The surface this antibody Fv covers is a patch of mixed character, where a strand and the loops around it offer exposed backbone, small polar residues and a few charges, and a neighbouring helix adds greasy side chains. It belongs to a STAS domain-containing protein from Microvirgula. HC and LC mean the heavy and light chains of the binder, and numbering runs sequentially along each chain. Every structure here, and every shift in binding, is a computed prediction and not a laboratory result. The template is the best design so far, and each candidate is compared with it.

Target: MRSWPPRAVPDMSERLALPTRVTLADSAALLRTLTPAVARDDCVLDWSAVESADSSALALVFGLQRAATAAGRQLTLTALPNGLATLAQLYGVEHFVSQAD

Starting template, HC then LC: VH: DVQLQESGPSLVKPSQTLSLTCSVTGDSIDVKWDSWIRKFPGNRLEYMGYVWYGGLTDYNPSLKSRISITRDTSKNQYYLDLNSVTTEDTATYYCANYYMAYWGQGTLVTVSA VL: DIVLTQSPATLSVTPGNSVSLSCRASQSVGDSLHWYQQKSHESPRLLIKYASTRVSGIPSRFSGSGSGTDFTLSINSVETEDFGMYFCQQWRRGELTFGGGTKLEIK

Predicted structure:
């Protein structure tokens, strides 16, 4: 097999918009619902509509990152709420929530 | 293919409850959310709210005291109830998916004595 | 509230010419700005998502640009089927609003 240049971001990245609330009550269902999408394609998880999130939202991100990695896919984030970004930084896990350009 | 279809009465009297059904076909992620949007005379669009398949709802604050969006997951149907209607609620009502990429055909509801 | 102001309210154009429609947000919405077309007696149709991404099946004469507060929908070489209403829509931090619309009509 011919070698390829360093892997580029696919032109067909799937943009997945989250609902307005990402909290403990629904994070497990969101994980189950979104896992097939992040395993199928490189995705950008879009937080722009989110108004309310709790710490379970980090668990959602970690679960989706694991699923993407296991499938050889990239998952990036955009428009992450400041409170959640701060929490990730505080716990030293900001590299798991890096954002798309 | 994802398809959405609104159904319900076309005429409702003031002070009554407007009740509409959105029937959805398809099994993509897009069918797990039902949004309701209305278009007033004069072409103004207003987002009303959504319900997620798992029961999560969010409503436009201007309607929060009068609106209920519910679902029957066994039928892939979503329901809009708008209480205490007035003539100002006369509009074409649409259901759509979460991303509003798929819309129903719309149903005109007139509120008139 | 995030208000979307569309201008002009009415735009008259001869088919074959190009037009630009403006949407201005009262606060930054990043790229979470979407464009819809609605012809008489039809449902809205999503044209552009996330400011600049054309939806599959939408003709290439439609394009979107902008970010933050200032957004433009461009129609290169308007065709007779393009006349109708155009709306912008945003959904940022739990607030979902539509612009007032631009009517594109034949000159």
């Amino acid at each position: 097999m011919r070698s390829w240049p360093p892997r580029a971001v696919p032109d067909m990245s799937e943009r997945l918009a989250l609902p307005t609330r990402v909290t403990l009550a629904d994070s497990a269902a969101l994980l189950r619902t979104l896992t097939p999408a992040v395993a199928r394609d490189d995705c950008v998880l879009d937080w722009s509509a989110v108004e309310s999130a709790d710490s379970s939202a980090l668990a959602l991100v970690f679960g989706l990152q694991r699923a993407a990695t296991a499938a050889g896919r990239q998952l990036t984030l955009t428009a992450l709420p400041n409170g959640l970004a701060t929490l990730a930084q505080l716990y030293g896990v900001e590299h798991f929530v890096s954002q798309a350009d | 293919d994802v398809q959405l279809q609104e159904s319900g009465p076309s005429l409702v009297k003031p002070s009554q409850t407007l009740s509409l059904t959105c029937s959805v076909t398809g099994d993509s992620i897009d069918v797990k959310w039902d949004s309701w949007i209305r278009k007033f005379p004069g072409n103004r669009l207003e987002y009303m709210g959504y319900v997620w398949y798992g029961g999560l709802t969010d409503y436009n604050p201007s309607l929060k005291s009068r609106i209920s969006i519910t679902r029957d997951t066994s039928k892939n149907q979503y329901y809009l109830d708008l209480n205490s209607v007035t003539t100002e609620d006369t509009a074409t009502y649409y259901c759509a998916n979460y991303y509003m990429a798929y819309w129903g055909q719309g149903t005109l509801v007139t509120v008139s004595a | 509230d995030i208000v979307l102001t569309q201008s002009p309210a009415t735009l008259s154009v001869t088919p074959g010419n190009s037009v630009s429609l403006s949407c201005r947000a009262s606060q930054s919405v990043g790229d979470s700005l979407h464009w819809y077309q609605q012809k008489s007696h039809e449902s809205p149709r999503l044209l552009i998502k996330y400011a600049s991404t054309r939806v599959s099946g939408i003709p290439s004469r439609f394009s979107g640009s902008g970010s933050g507060t200032d957004f433009t929908l461009s129609i290169n070489s308007v065709e007779t089927e393009d006349f109708g209403m155009y709306f912008c829509q945003q959904w940022r931090r739990g607030e979902l609003t539509f612009g007032g619309g631009t009517k594109l009509e034949i000159k």

In this template, HC mostly meets the strand, the loop after it and the helix: Y50 and Y98 sit against target P19 and L18, and W52 against target L30. LC grips the other side, with D31 in a salt bridge to target R15 and R93 reaching the loop around target S48.

## LC 50, 93 and 94

What happens when LC changes from Y to N at position 50, R to T at position 93 and G to Y at position 94? Together, the substitutions are predicted to weaken binding greatly, and the template stays. In the template, LC Y50 packs against target R15 and D46 and hydrogen-bonds to D46. The R93 side chain hydrogen-bonds to the backbone of target W47, S48 and A79, while its own backbone pairs with S48. The G94 backbone pairs with target A49. The model finds no trustworthy placement for the candidate, so these contacts cannot be traced one by one. Losing the long, charged R93 side chain may contribute, but the trio does not show which substitution matters most.

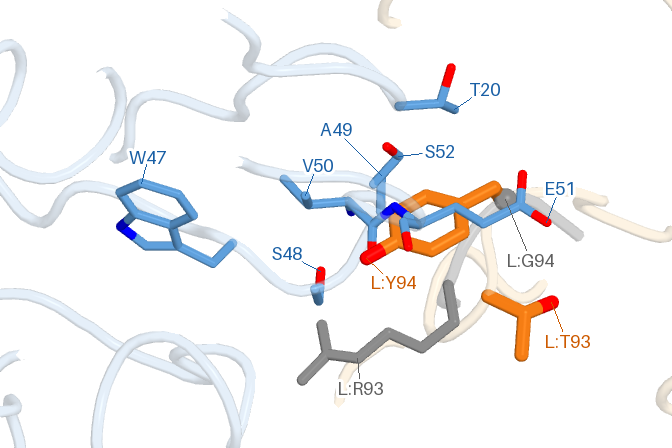
LC R to T at position 93 and G to Y at position 94, with old side chains gray, new ones orange and target residues, including W47, S48 and A49, blue; the variant is laid onto the earlier design's pose. Dashes in these pictures mark polar contacts in a single prediction; the discussion ignores those that don't recur across predictions.

## HC 58

HC D58, in CDR-H2, lies close to target E51, which carries the same negative charge. Does a substitution from D to F relieve the problem? No: it is predicted to weaken binding, and D58 remains. Removing the like charge might look helpful, yet the model cannot place the F58 candidate with confidence. F is larger and cannot hydrogen-bond through its side chain, which may suit this polar neighbourhood poorly. The contacts alone do not settle the reason.

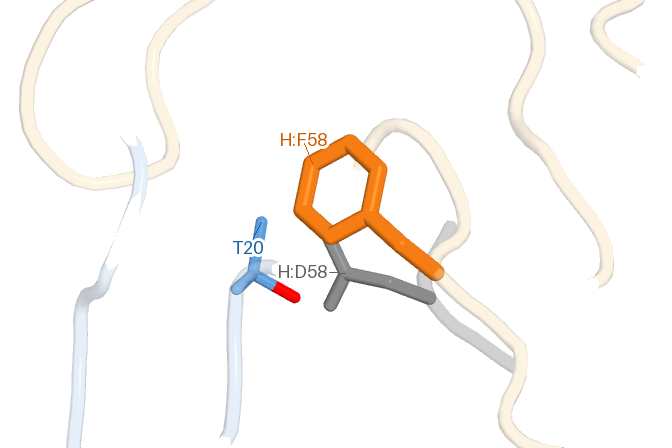
HC D to F at position 58, shown with target T20.

## HC 31, 33 and 56

Can three substitutions in HC, V to I at position 31, W to Y at position 33 and L to I at position 56, improve the fit? Together they are predicted to strengthen binding, and all three are carried into the new template. Before, W33 only grazes target P19; Y33 packs against P19 and its side chain hydrogen-bonds to the backbone of target A17. At position 56, packing moves from target P19 and R21 to P19 and D26. Position 31 has no lasting target contact before or after. The whole pose also shifts: HC Y53 now packs on target T33, D58 is no longer held near E51, and some LC contacts are lost. A plausible reason is that Y33 offers both an aromatic ring and a polar group, but the gain belongs to the set.

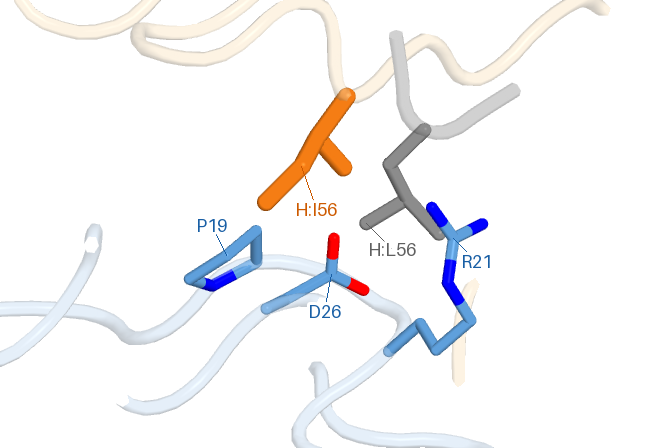
HC L to I at position 56, shown with target P19, R21 and D26.

## LC 92

LC R92 packs on target S48. What does a substitution from R to Y do there? It is predicted to strengthen binding, so Y92 joins the template. The new side chain still packs on S48, so the partner is unchanged while the chemistry goes from charged to aromatic and neutral. Next door, LC R93 regains a hydrogen bond to the backbone of S48, although HC I56 loses its packing on target P19. Being the only substitution, R to Y can take the credit; one likely reason is that a neutral ring suits this contact better than a charge with no partner.

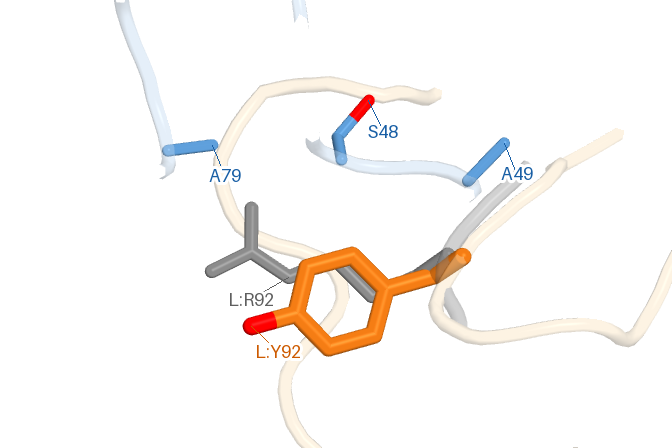
LC R to Y at position 92, shown with target S48, A49 and A79.

## HC 30

HC D30 sits in CDR-H1 without a steady target contact. Does it matter if D becomes T? Predicted binding is essentially unchanged, and the template keeps D30. T30 makes no lasting contact either, so a small, neutral residue seems to serve as well as a charged one in this pose.

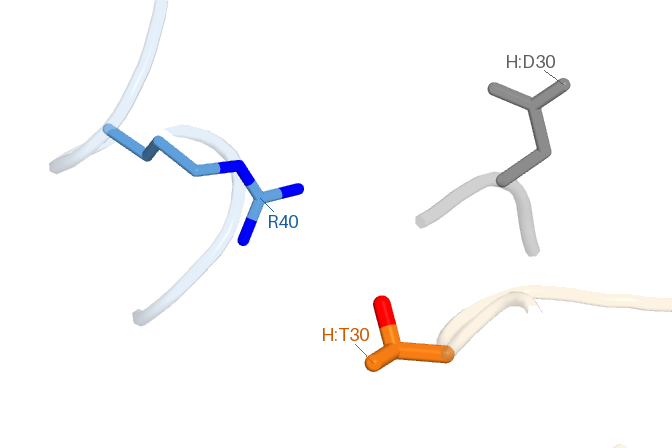
HC D to T at position 30, shown with target R40; the old binder is laid onto the new pose.

## HC 33 and 58, LC 91

How does the interface respond to Y to F at position 33 and D to N at position 58 in HC, joined by W to Q at position 91 in LC? The combination is predicted to weaken binding greatly, and none of it is kept. In the template, HC Y33 hydrogen-bonds to the backbone of target A17 and packs on P19, HC D58 now hydrogen-bonds to target T20, and LC W91 packs on target A49. The candidate has no reliable pose. F33 cannot make the hydrogen bond that Y33 makes, which may be part of the cost, but the three effects cannot be separated.

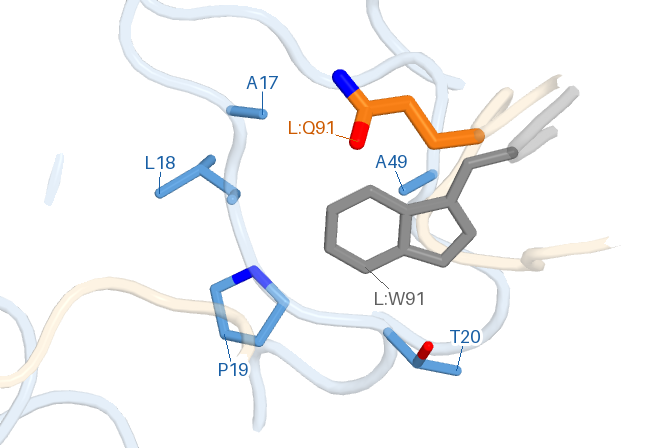
LC W to Q at position 91, shown with target A17, L18, P19, T20 and A49; the variant is laid onto the earlier design's pose.

## HC 30, LC 49 and 92

What if HC D30 becomes W, while LC changes from K to N at position 49 and from Y to N at position 92? This candidate is predicted to weaken binding greatly, and the template stands. HC D30 has no steady contact to lose, and LC K49 comes only marginally near target M12. LC Y92, however, packs on target S48, and N92 has no aromatic ring to replace that surface. That may contribute, as may the bulk of W30, but with no dependable pose the blame stays shared.

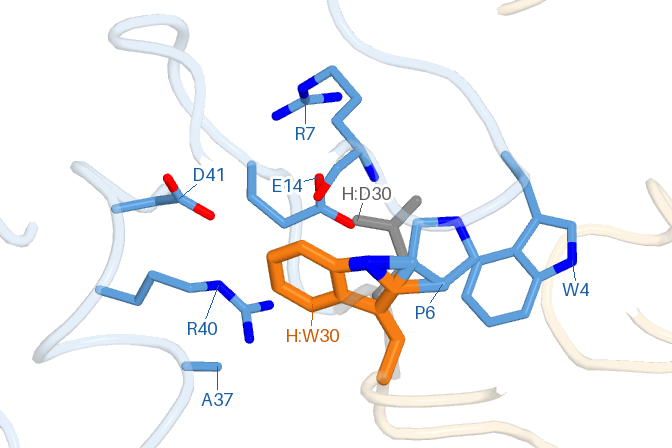
HC D to W at position 30, shown with target residues including E14, A37, R40 and D41.

## HC 99, LC 91 and 95

HC Y99 hydrogen-bonds to the backbone of target A17 and packs on it. What follows if it becomes P, with LC W to H at position 91 and E to S at position 95? The combination is predicted to strengthen binding, and all three substitutions enter the template. P99 has no steady target contact, so Y99's interactions disappear. LC H91 still packs on target A49, and position 95 touches nothing lasting before or after. Elsewhere, HC Y33 turns its hydrogen bond from the backbone of A17 to that of L18, and HC Y50 gains one to target T20, while LC Y50 loses its bond to D46. These new polar contacts may compensate for what is lost, but no single substitution can be credited.

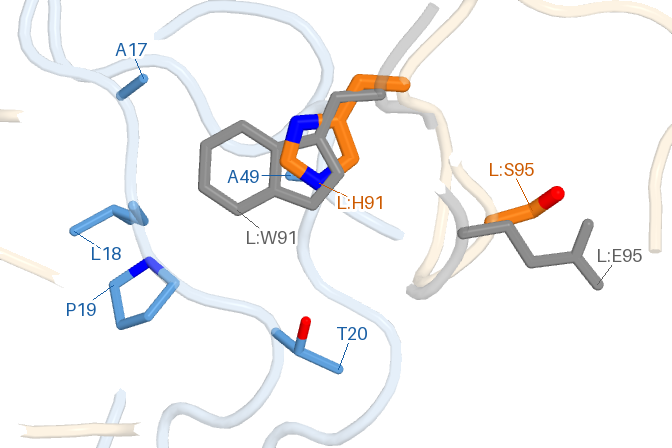
LC W to H at position 91 and E to S at position 95, shown with target A17, L18, P19, T20 and A49.

## HC 98

Y98 packs on the target in the starting design, but has no steady contact in the current template. Does changing this HC residue from Y to L make a difference? Very little: binding is predicted to stay about the same, and Y98 is retained. L98 makes no steady contact either, which fits the flat result.

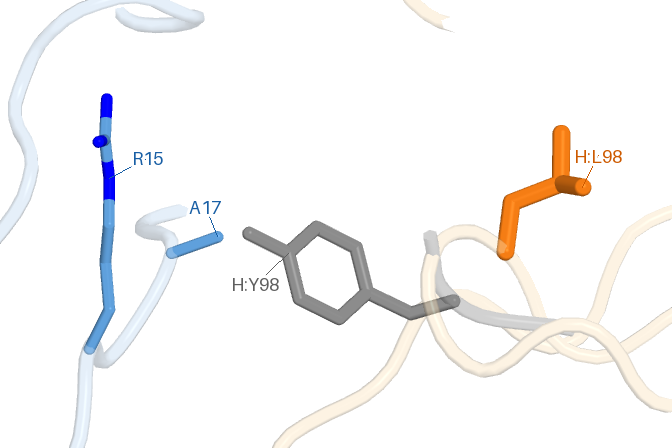
HC Y to L at position 98, shown with target R15 and A17.

## LC 94

Could LC position 94 accept a long, charged side chain in place of G? The substitution from G to R is predicted to weaken binding greatly, and G94 stays. The backbone pairing between G94 and target A49 disappears, and R94 forms no steady contact in exchange. On the other chain, Y50 and D58 lose hydrogen bonds to target T20. The likely reason is size: G has no side chain to hold the backbones apart, and R has a large one.

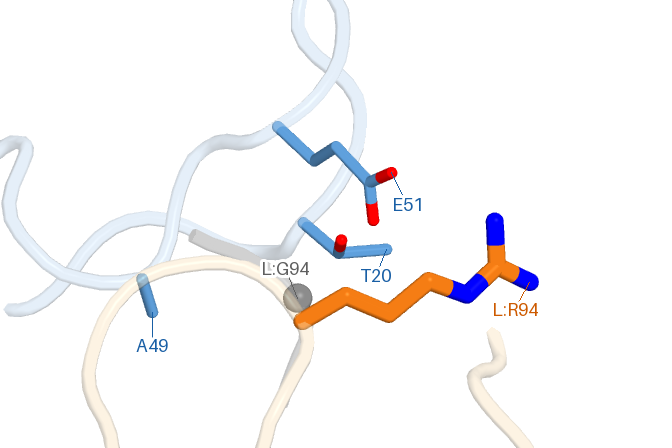
LC G to R at position 94, shown with target T20, A49 and E51.

## HC 34

HC D34 makes no steady target contact. Is it therefore free to change from D to F? Not here: the substitution is predicted to weaken binding greatly, and D34 remains. F34 does not touch the target either, but its neighbours rearrange. HC I31 loses its packing on target L16 and L34, and Y33 moves from A17 to P19, while HC W52 gains packing on A29 and LC Y50 regains its bond to D46. This mixture of losses and gains does not explain so large a drop.

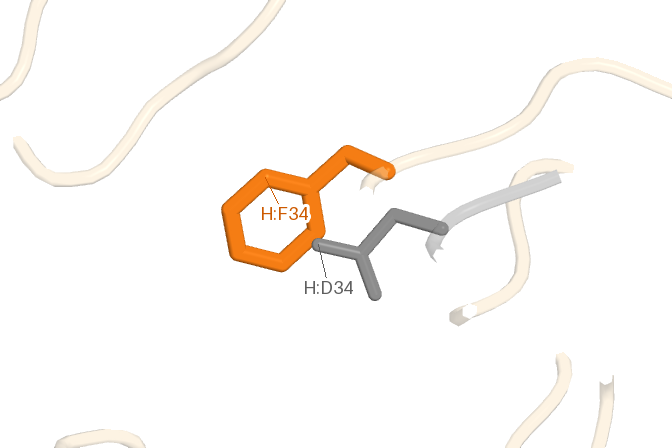
HC D to F at position 34, with no target residue close enough to be drawn.

## HC 50, LC 31 and 93

How much do three conservative-looking substitutions change: HC Y to F at position 50, with LC D to E at position 31 and R to Q at position 93? Together they are predicted to weaken binding greatly, and the template is unchanged. HC Y50 hydrogen-bonds to target T20, LC D31 forms the salt bridge with target R15, and LC R93 holds the loop from W47 to S48 and also A79. The candidate yields no convincing pose. F50 cannot hydrogen-bond through its side chain and Q93 has no charge, so either could hurt, but the share of each is unknown.

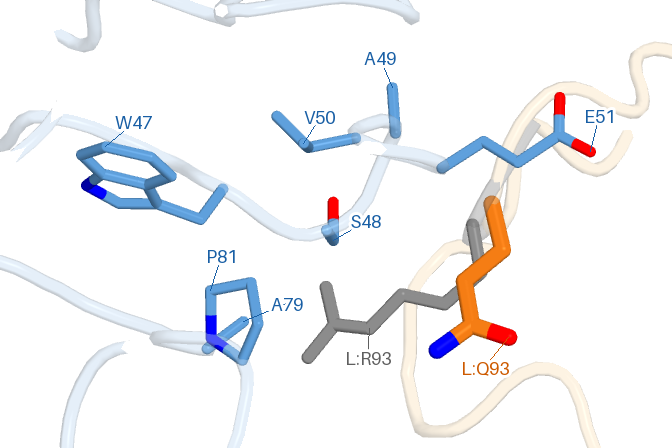
LC R to Q at position 93, shown with target W47, S48, A49, V50, E51, A79 and P81.

## HC 30, 32 and 34

In the current template, HC D30 forms a salt bridge with target R40. What happens when D becomes T at position 30, K becomes G at position 32 and D becomes F at position 34? Predicted binding barely moves, and the template stays. The salt bridge goes, as does HC I31's packing on target L16 and W52's on L18. Even so, the set is tolerated, including the F34 that is costly alone. Its effect evidently depends on its neighbours, and the contacts do not show how.

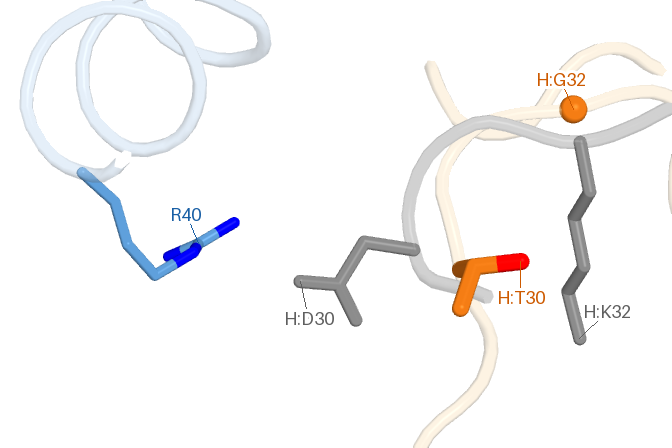
HC D to T at position 30 and K to G at position 32, shown with target R40.

## HC 30, 32 and 100

Suppose HC again takes D to T at position 30 and K to G at position 32, now with M to D at position 100. Is the balance different? Predicted binding is again about level, and nothing is carried forward. The salt bridge to target R40 and I31's packing on L16 are lost, while positions 32 and 100 have no steady target contact in either version. The charge pair at position 30 seems to add little, unless another substitution in the set offsets its loss.

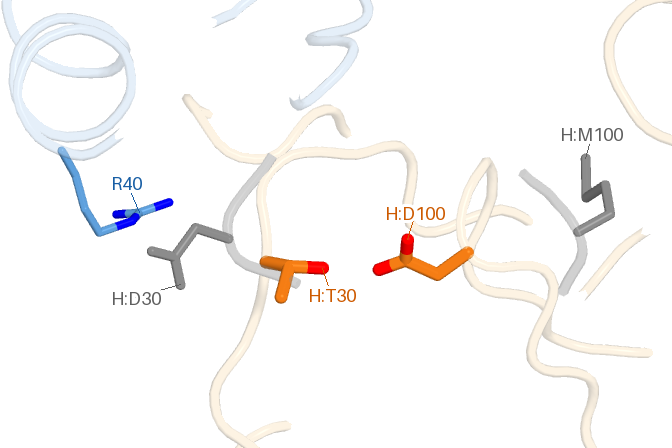
HC D to T at position 30 and M to D at position 100, shown with target R40.

## LC 50

LC Y50 packs on target R15. Can a smaller T do its work? The substitution from Y to T is predicted to weaken binding greatly, so Y50 stays. The model gives no trustworthy pose for T50. Since nothing else changes, the loss belongs to this position, and a likely reason is that T lacks the broad aromatic ring that rests against R15.

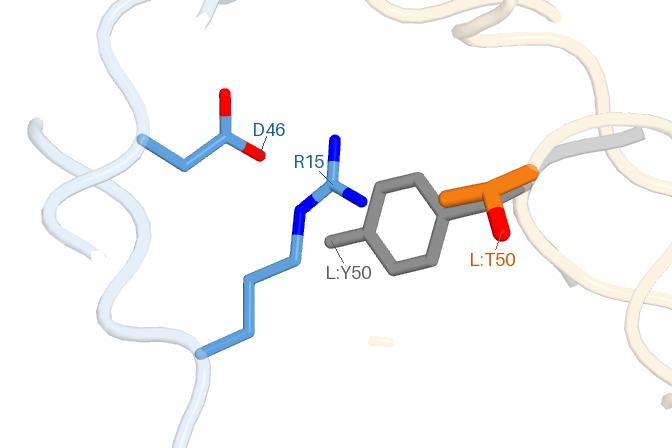
LC Y to T at position 50, shown with target R15 and D46; the variant is laid onto the earlier design's pose.

## What this target wants

The overall best is the template formed when HC P99, LC H91 and LC S95 join the earlier HC I31, Y33 and I56 and LC Y92. It is predicted to bind far more strongly than the starting design.

Final design, HC then LC: VH: DVQLQESGPSLVKPSQTLSLTCSVTGDSIDIKYDSWIRKFPGNRLEYMGYVWYGGITDYNPSLKSRISITRDTSKNQYYLDLNSVTTEDTATYYCANYPMAYWGQGTLVTVSA VL: DIVLTQSPATLSVTPGNSVSLSCRASQSVGDSLHWYQQKSHESPRLLIKYASTRVSGIPSRFSGSGSGTDFTLSINSVETEDFGMYFCQQHYRGSLTFGGGTKLEIK

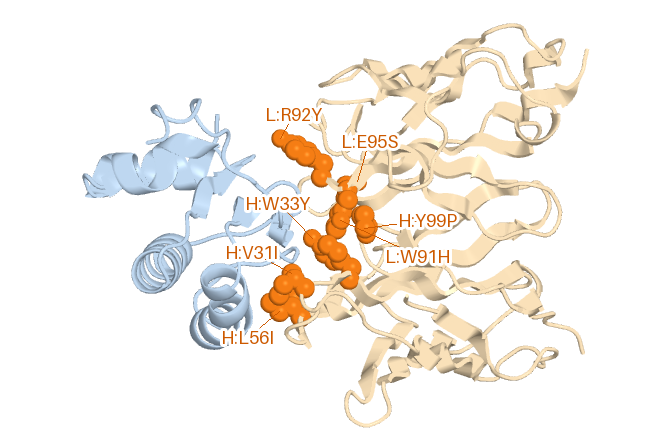
The whole final complex, with the target pale blue, the binder pale orange and the side chains that differ from the start shown as orange spheres.

On LC, the predictions favor an aromatic Y at position 50 against target R15, a neutral aromatic Y at position 92 against S48, and G at position 94, where the backbone pairs with A49. Single substitutions support all three. R93, which grips the loop backbone, and D31, which pairs with R15, look worth keeping, though they were changed only in groups.

On HC, Y33 and Y50 combine rings with hydrogen bonds to the target's strand and loop, and F appears at each only in losing groups. D58 is best kept: F weakens predicted binding there, and N appears only in a losing set. I56 supplies greasy packing near P19, D26 and L30, and W52 packs across L18, P19, L30 and L34.

Position 30 tolerates T, and position 98 tolerates L. Position 34 is safest as D, since F is costly alone yet tolerated in one combination. What the predictions advise against is bulk at LC 94, loss of the ring at LC 50, and the assumption that a residue without target contact is always free to change.